# Tuning a nanobody against a PilZ domain protein

The target was a PilZ domain-containing protein from *Paremcibacter congregatus*.

Target sequence: MEAMSKKSITTLDRNARKSIRQSVLLGAVIEAGDYEFNCKAYNLSLGGVRLKLNLPLALNSMVKTSVKGSDFLQAQVVWVDKGFIGLSFAHSPEEVAKCLGELGARLPKS

Starting nanobody, numbered sequentially rather than by an antibody scheme: EVQLVESGGGVVQPGGSLRLSCVASRILSDDDKMAWYRQTPGNQRDWLATILIGNATAYADSVKGRFTVSRDNAKNTVYLQMNSLRPEDTALYYCRDDDYDYWGQGTLVTVSS

Co-folded model of the target and the binder:
Amino acid sequence: MEAMSKKSITTLDRNARKSIRQSVLLGAVIEAGDYEFNCKAYNLSLGGVRLKLNLPLALNSMVKTSVKGSDFLQAQVVWVDKGFIGLSFAHSPEEVAKCLGELGARLPKS
Amino acid sequence: EVQLVESGGGVVQPGGSLRLSCVASRILSDDDKMAWYRQTPGNQRDWLATILIGNATAYADSVKGRFTVSRDNAKNTVYLQMNSLRPEDTALYYCRDDDYDYWGQGTLVTVSS
């Protein structure tokens, strides 16, 4: 008797759909310590965001970020790579969606 | 499957303090993301606090400065220390394992004069 896992099939079904990346980076602001920096964001999801910004931020440190004029979201720096910073939001996906408004309603969970 | 059991709720006067505990059925480490929420009747669950990788923390504005989230991995337990409690803090408090999207059954906190 064979029971196939449906979780793998669900992932493959989603991968058959082409993902269209935005060609224009979103405006963003990062607040690190007492300073704010304007930057560009992309690869935004309800779980996190990539910022195009060259700052010497410490891994695992806490920052705040605003995307497309949203209220600031608290986030943890999870990676830094020349010219880019990866952030993981501290808020639930539902809170992130509320904060981002119409944009948040269209975002994937991660 | 992960089970989370909250405890430490009760009745307290305004200005009082309580410490909530959330015991997890799995081994916790500094790499785990764990959160506290609360729910009042007729409303959605509200996020309160998260403890993140390396014990970094984040708080909702409504509780910042009054509530502190922490953990003790030796006991597989996450804590929420609640100080300067107000009547509007009356709610059912939940622990959430953000990595696995599991919720506890909740512990009731009543702040009443």

All structures and binding outcomes here are computational predictions, and none has been measured.

## Mutant 1: L52→F

With L52→F engineered into the nanobody, the target was predicted to find it a looser partner. In the starting design, L52 in CDR2 rested against the target's M62, Q76 and A90. Phenylalanine kept the greasy character, but the mutant could not be placed on the target with confidence. A rigid ring may have been hard to fit among those residues. The starting design remained the incumbent.

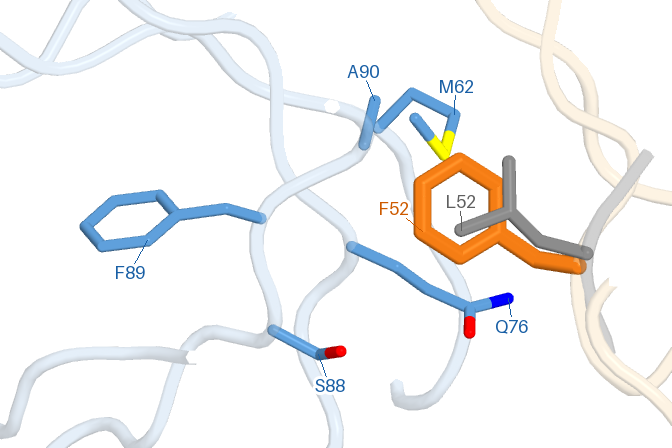
L52→F beside the target's M62, Q76 and A90, with the old side chain in gray, the new one in orange and target residues in blue. Only one of the repeated predictions is pictured each time, with dashes for its possible hydrogen bonds; the discussion ignores those that don't recur across predictions.

## Mutant 2: T50→S, L52→P, A58→V, Y59→M

Consider T50→S, L52→P, A58→V and Y59→M, which together made predicted binding much worse. All lay in CDR2. Besides the packing of L52, the incumbent had a hydrogen bond from T50 to the backbone of the target's A90, while A58 leaned on the target's Q74 and Y59 bonded to it through the main chain.

No reliable binding mode emerged. Proline shortens the side chain and constrains the backbone, so it was a plausible culprit, but the swaps could not be judged separately. None was kept.

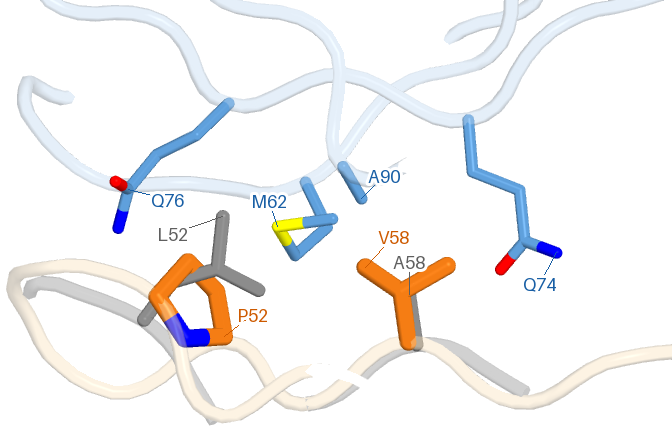
L52→P and A58→V, laid onto the earlier design's pose, with the target's M62, Q74, Q76 and A90.

## Mutant 3: D32→E, L52→M, I53→A, A56→G

Swapped into the incumbent, D32→E, L52→M, I53→A and A56→G boosted predicted binding. In CDR2, M52 kept leucine's contacts with the target's M62, Q76 and A90 and also reached S88. A53 gave up isoleucine's packing against the target's N60 but preserved the backbone hydrogen bond to Q76. G56 only grazed the target's M62 and Q76, where alanine had rested on M62. Position 32, in CDR1, made no lasting contact either way.

Elsewhere, the binder's Y37 gained a hydrogen bond to the target's S92, T50 settled against A90, and R96 formed a salt bridge with E94. Flexible methionine and smaller neighbours may have let CDR2 seat more comfortably, although no single swap could claim the gain. The mutant became the incumbent.

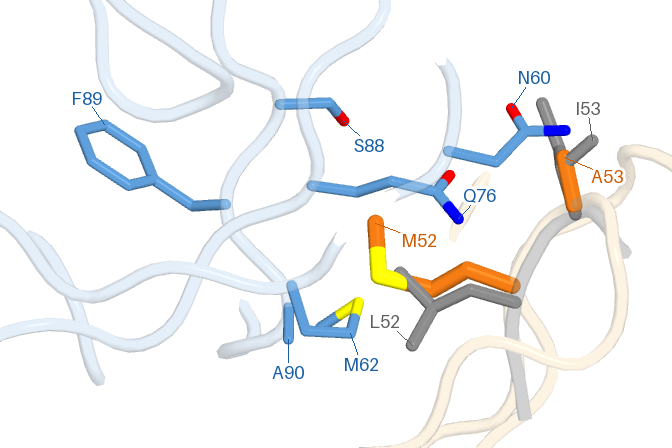
L52→M and I53→A with the target's N60, M62, Q76, S88 and A90.

## Mutant 4: D31→N

Given D31→N, the model expected essentially unaltered binding. This CDR1 position had no consistent contact with the target as either aspartate or asparagine, which probably explains why removing its charge mattered so little. The hydrogen bond from the binder's Y37 to the target's S92 disappeared without evident cost. The incumbent kept D31.

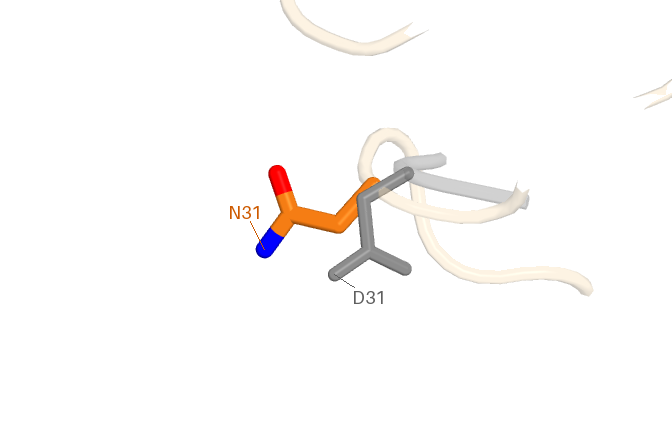
D31→N, with no target residue close enough to be drawn.

## Mutant 5: T50→A

Once T50→A was built in, the target was predicted to find the nanobody a tighter partner. In CDR2, T50 had packed against the target's A90 and hydrogen-bonded to its backbone. Alanine, with no hydroxyl, lost that bond and only brushed A90.

Other contacts shifted. The binder's K33 gained a hydrogen bond to the backbone of the target's H91, and W47 moved its packing from the target's E95 to A90, while the Y37 bond to S92 vanished. A small repositioning may have paid for the lost hydrogen bond, but the local contacts did not explain the gain. A50 was carried forward.

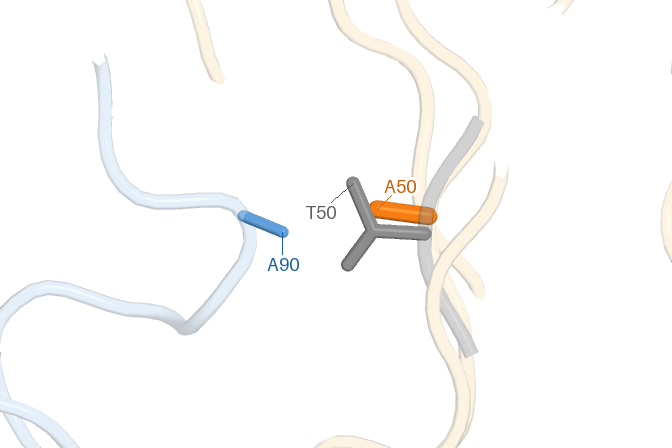
T50→A next to the target's A90.

## Mutant 6: K33→R

Consider K33→R, which sharply weakened binding in the prediction. From CDR1, K33 had hydrogen-bonded to the backbone of the target's F89, A90 and H91, and lain against A90. With arginine, the model found no trustworthy pose.

The positive charge was conserved, so shape was the likely problem. Lysine's compact tip can sit among closely spaced backbone carbonyls, whereas arginine's broad, flat head needs more room and different bonding angles. Lysine stayed.

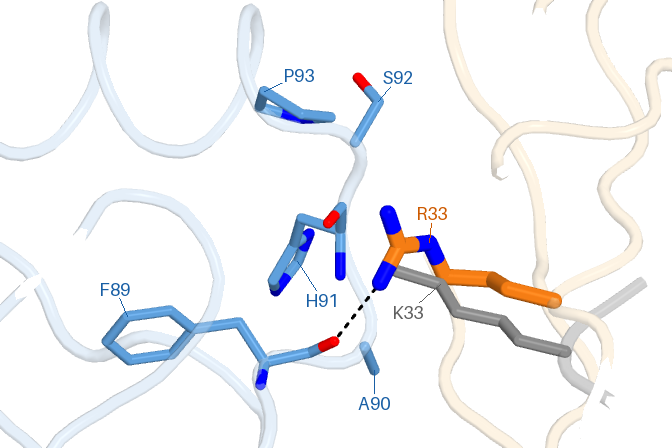
K33→R beside the target's stretch from F89 to P93.

## Mutant 7: D98→L

Introduced into the incumbent, D98→L strengthened computed binding. The CDR3 aspartate had made no stable contact, but leucine packed against H91 and S92 in a target loop. The binder's Y37 moved from the target's S92 to E95, where it both packed and hydrogen-bonded, and K33 traded its bond to the H91 backbone for one to the target's S88.

Leucine probably helped by covering surface that aspartate had left unused. Removing a negative charge from the neighbourhood of the target's E94 and E95 may also have contributed. This mutant took over as the incumbent.

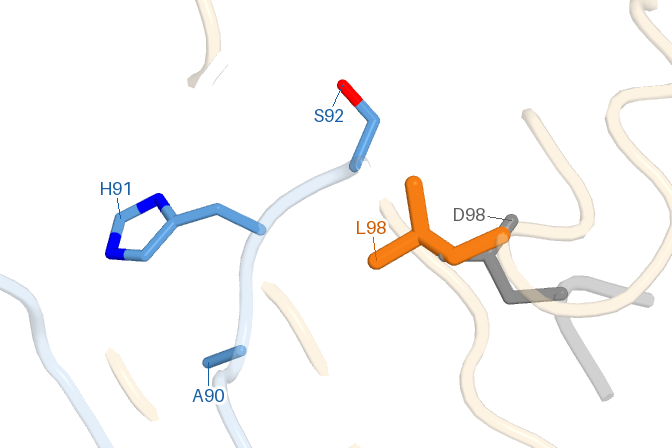
D98→L with the target's A90, H91 and S92.

## Mutant 8: M52→L, L98→Y

Given M52→L and L98→Y, the model expected greatly diminished binding. Back at position 52, leucine touched the target's Q76 and A90 but lost methionine's contacts with M62 and S88. In CDR3, Y98 still packed against the target's H91 and S92 and added hydrogen bonds to the backbone of A90 and S92.

Those extra bonds did not rescue the pair. Thinner CDR2 packing could have been responsible, as could the cost of accommodating a large ring with a polar tip. Both swaps were dropped.

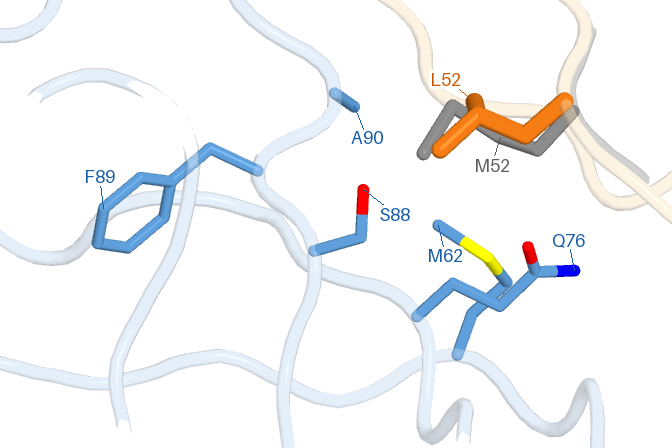
M52→L with the target's M62, Q76, S88 and A90.

## Mutant 9: M52→Q, T57→G, R96→T, L98→Q

Carrying M52→Q, T57→G, R96→T and L98→Q, the nanobody was predicted to be a far looser partner, and it had no dependable pose. The glutamines put polar amides where M52 and L98 had supplied hydrophobic packing. In CDR3, threonine could not replace the salt bridges from R96 to the target's E94 and E95. T57 had only skimmed the target's M62, although glycine there might have loosened CDR2. Any of these changes could have contributed, and the incumbent stood.

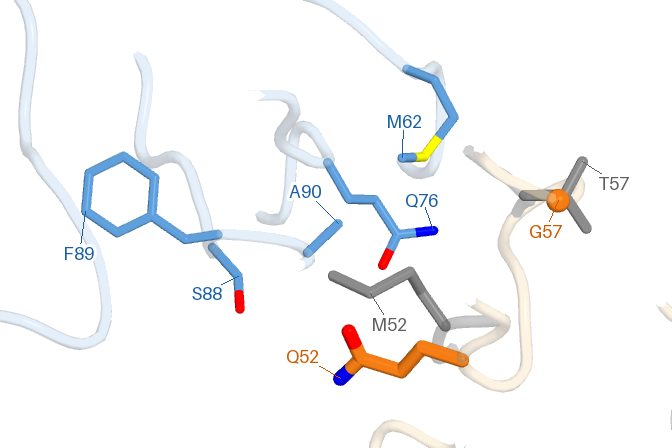
M52→Q and T57→G, laid onto the earlier design's pose, with the target's M62, Q76, S88 and A90.

## Mutant 10: L28→I, A50→T

Consider L28→I with A50→T, a pairing that improved modelled binding. The returning threonine kept the packing that alanine by then made against the target's A90, and restored the hydrogen bond to its backbone. Meanwhile, the binder's W47 lost its own bond to that backbone, and an unfavorable approach between the binder's D101 and the target's E94 disappeared. Position 28, in CDR1, had no persistent contact before or after.

Removing this same threonine had helped in mutant 5. Its value may have changed once L98 was present, or I28 may have acted indirectly by shaping CDR1. Both swaps went into the new incumbent.

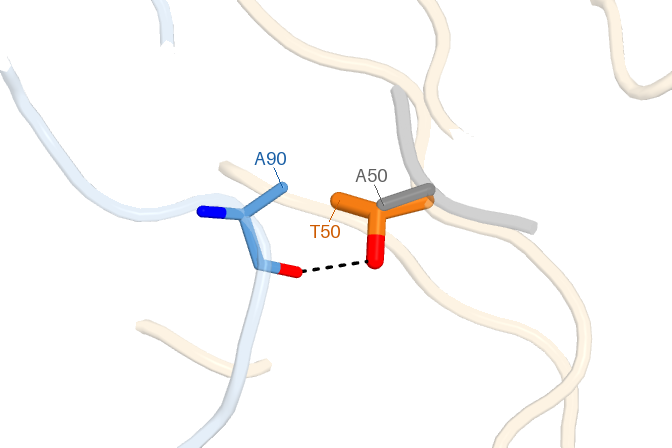
A50→T next to the target's A90.

## Mutant 11: G56→S, A58→V, Y59→F, L98→K

Placed in the incumbent, G56→S, A58→V, Y59→F and L98→K severely impaired predicted binding, leaving no convincing pose. Serine added bulk where G56 had skirted the target's N60, M62 and Q76, and valine added a branch where A58 met the target's Q74. Phenylalanine could in principle have kept Y59's backbone bond to Q74. Lysine put a charge where L98 had covered the target's H91 and S92. Crowding in CDR2 and poorer packing in CDR3 were both possible causes, and the set was discarded.

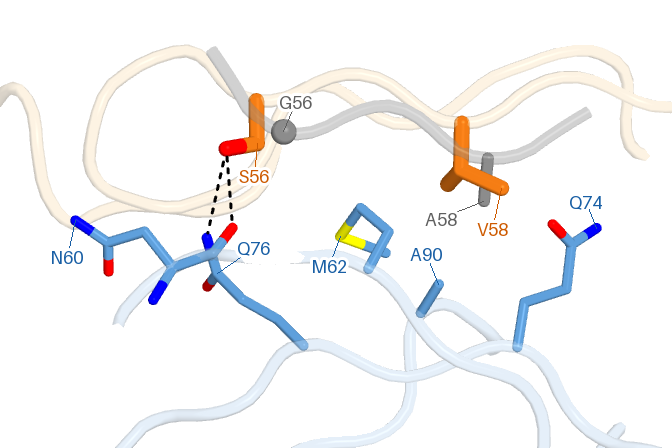
A58→V and G56→S with the target's N60, M62, Q74 and Q76.

## Mutant 12: Y59→K, L98→F

Given Y59→K and L98→F, the model expected diminished binding. Yet K59 retained the backbone hydrogen bond to the target's Q74, and F98 packed against the target's H91 and S92 as leucine had. The contacts therefore offered no clear explanation. The ring may have fitted less well, or the added positive charge may have been unwelcome, since the binder's framework K64 already sat near the target's own K64. Neither swap was adopted.

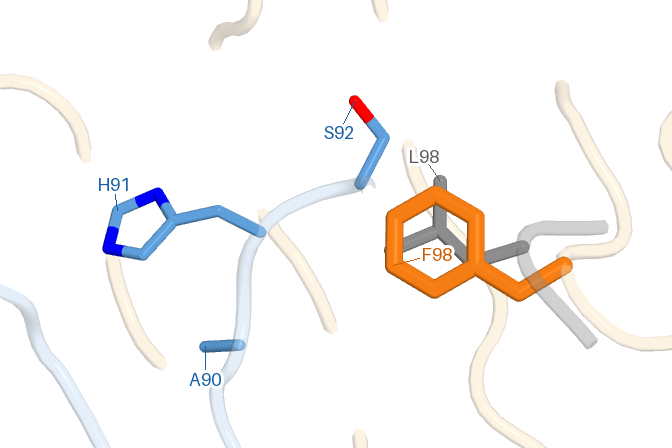
L98→F with the target's A90, H91 and S92.

## Mutant 13: G56→L

With G56→L engineered in, the target was predicted to find the nanobody a much looser partner. Glycine had hardly touched the target's N60, M62 and Q76, while leucine pressed against all of them and S61 as well.

Touching more of the target evidently did not mean fitting it better. Leucine may have crowded this surface, or CDR2 may have benefited from a backbone shape that glycine adopts more easily. G56 stayed.

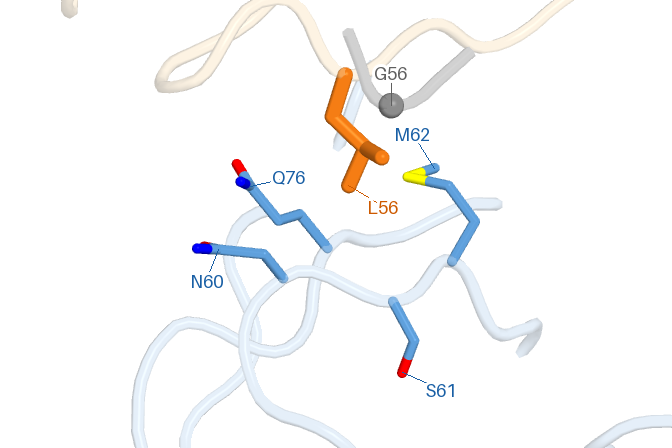
G56→L with the target's N60, S61, M62 and Q76.

## Mutant 14: Y59→E

Consider Y59→E, which left predicted binding about where it was. Glutamate made the same backbone hydrogen bond to the target's Q74 as tyrosine. Because that bond used the binder's main chain, it could survive a drastic change of side chain, and the ring appeared to contribute little. With nothing gained, the incumbent kept Y59.

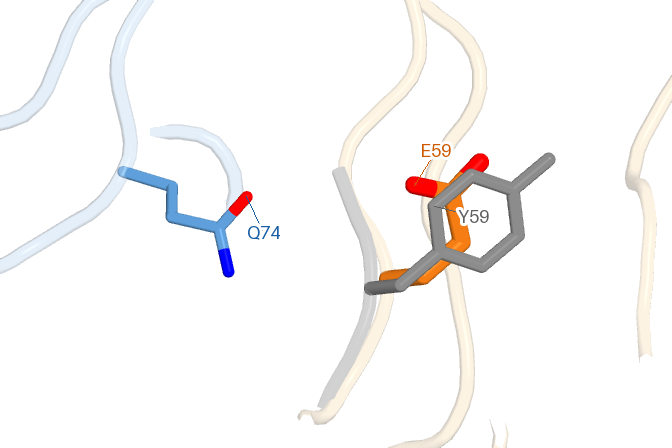
Y59→E next to the target's Q74.

## Mutant 15: A58→T, L98→F

Swapped in together, A58→T and L98→F badly impaired computed binding, and the pose became uncertain. Threonine put a branched, polar side chain where alanine had fitted against the target's Q74, while phenylalanine replaced the leucine on the target's H91 and S92.

F98 had been compatible with a defined pose in mutant 12, which cast suspicion on crowding at position 58. The accompanying swaps differed, however, so this remained an inference. The incumbent held.

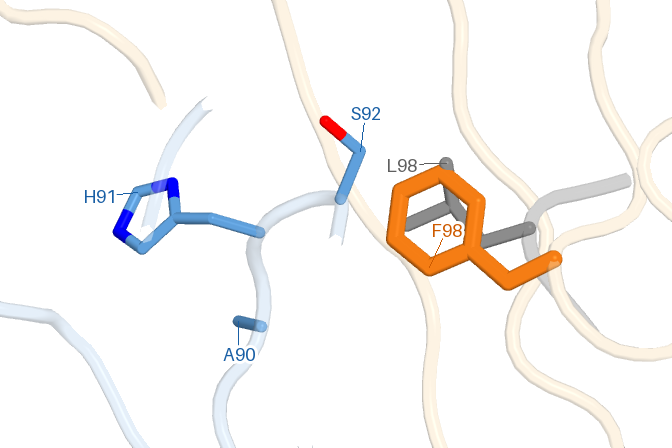
L98→F beside the target's A90, H91 and S92.

## Mutant 16: T50→I, G54→P, T57→D, Y59→W

Given T50→I, G54→P, T57→D and Y59→W, the model expected far weaker binding and settled on no credible pose. Isoleucine lacked the hydroxyl with which T50 bonded to the backbone of the target's A90, and it needed more space. Proline stiffened CDR2 where G54 had lightly touched the target's N60. Aspartate brought a charge near the target's M62, and tryptophan enlarged the residue whose backbone held Q74. The blame could not be apportioned, and nothing was kept.

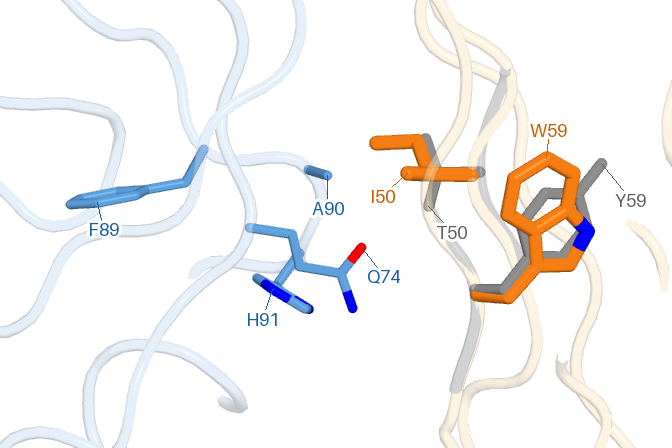
T50→I and Y59→W, laid onto the earlier design's pose, with the target's Q74, F89, A90 and H91.

## Mutant 17: M52→F, G56→A

Fitted with M52→F and G56→A, the nanobody was predicted to be a markedly looser partner. F52 kept contact with the target's M62, Q76 and A90 but touched F89 in place of S88. A56 rested on the target's M62, which glycine had only grazed. Over in CDR3, L98 lost its packing against the target's H91.

Extra bulk in CDR2 may have shifted the whole nanobody. That would agree with mutants 1 and 13, although neither swap was isolated here. The incumbent was retained.

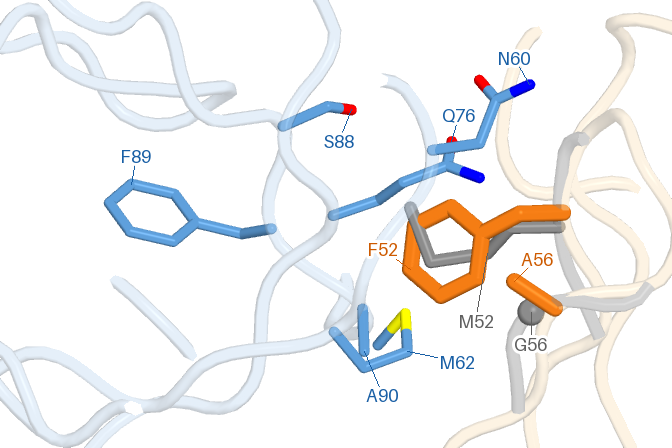
M52→F and G56→A with the target's N60, M62, Q76, S88, F89 and A90.

## Mutant 18: Y59→S

Consider Y59→S, which made little difference to modelled binding. Serine preserved the backbone hydrogen bond to the target's Q74, just as glutamate and lysine had. Shrinking the side chain this far without a penalty reinforced the view that position 59 worked mainly through its main chain. Tyrosine remained in the incumbent.

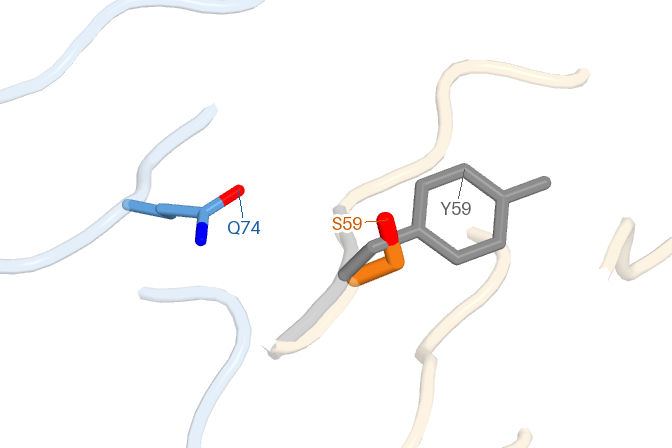
Y59→S next to the target's Q74.

## Mutant 19: T50→H, T57→V, A58→K, Y59→M

Swapped into the incumbent, T50→H, T57→V, A58→K and Y59→M greatly reduced predicted binding, with no pose the model could trust. Histidine put a ring where T50 had nestled against the target's A90, and lysine put a long, charged chain where A58 met the target's Q74. These looked more disruptive than the changes at T57, which scarcely reached the target's M62, or at the tolerant position 59. None was tested alone, and all were rejected.

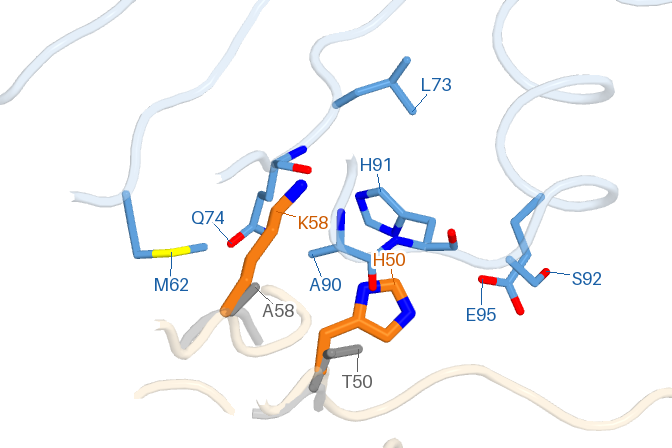
A58→K and T50→H, laid onto the earlier design's pose, with target residues including Q74, A90, H91 and S92.

## The best design

Mutant 10 was the best overall, with a confidently modelled interface and far better predicted binding than the start. It carried L28→I, D32→E, L52→M, I53→A, A56→G and D98→L, while position 50 had returned to threonine.

Final sequence: EVQLVESGGGVVQPGGSLRLSCVASRIISDDEKMAWYRQTPGNQRDWLATIMAGNGTAYADSVKGRFTVSRDNAKNTVYLQMNSLRPEDTALYYCRDLDYDYWGQGTLVTVSS

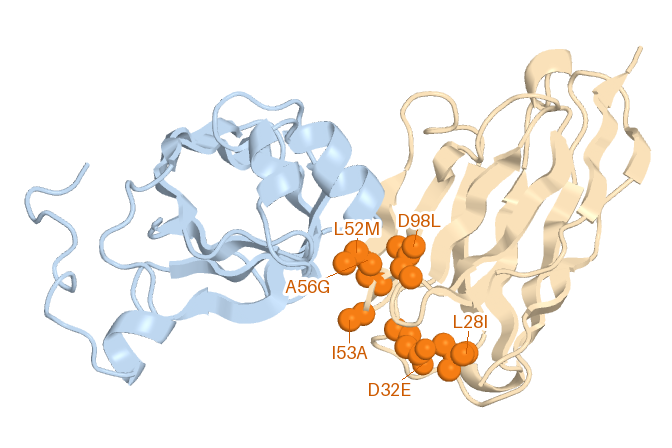
The whole final complex, with the target in pale blue, the binder in pale orange and the side chains that differ from the start as orange spheres.

## What this target wants from a binder

The predictions favored a flexible hydrophobic side chain at binder position 52, where methionine spanned the target's M62, Q76, S88 and A90. They favored lysine at 33, bonding to the target's S88 and the F89 backbone, and leucine at 98, covering the target's H91 and S92. The binder's R96 paired with the target's E94, while framework Y37 and W47 met the target's E95 and H91, respectively. Those supporting residues were never varied alone.

Around that core, the predictions favored a compact CDR2: glycine at 56, alanine at 58, and threonine or alanine at 50, depending on context. Binder positions 53 and 59 held the target's Q76 and Q74 through backbone bonds, and 59 accepted glutamate or serine with little change.

The clearest things to avoid, each tested alone, were arginine at 33, phenylalanine at 52 and leucine at 56. Larger residues at 58, and aromatic or polar replacements for L98, also accompanied weaker predicted binding, though always alongside other swaps. Overall, the predictions favored side chains that fitted the available space, even over larger ones that touched more of the target.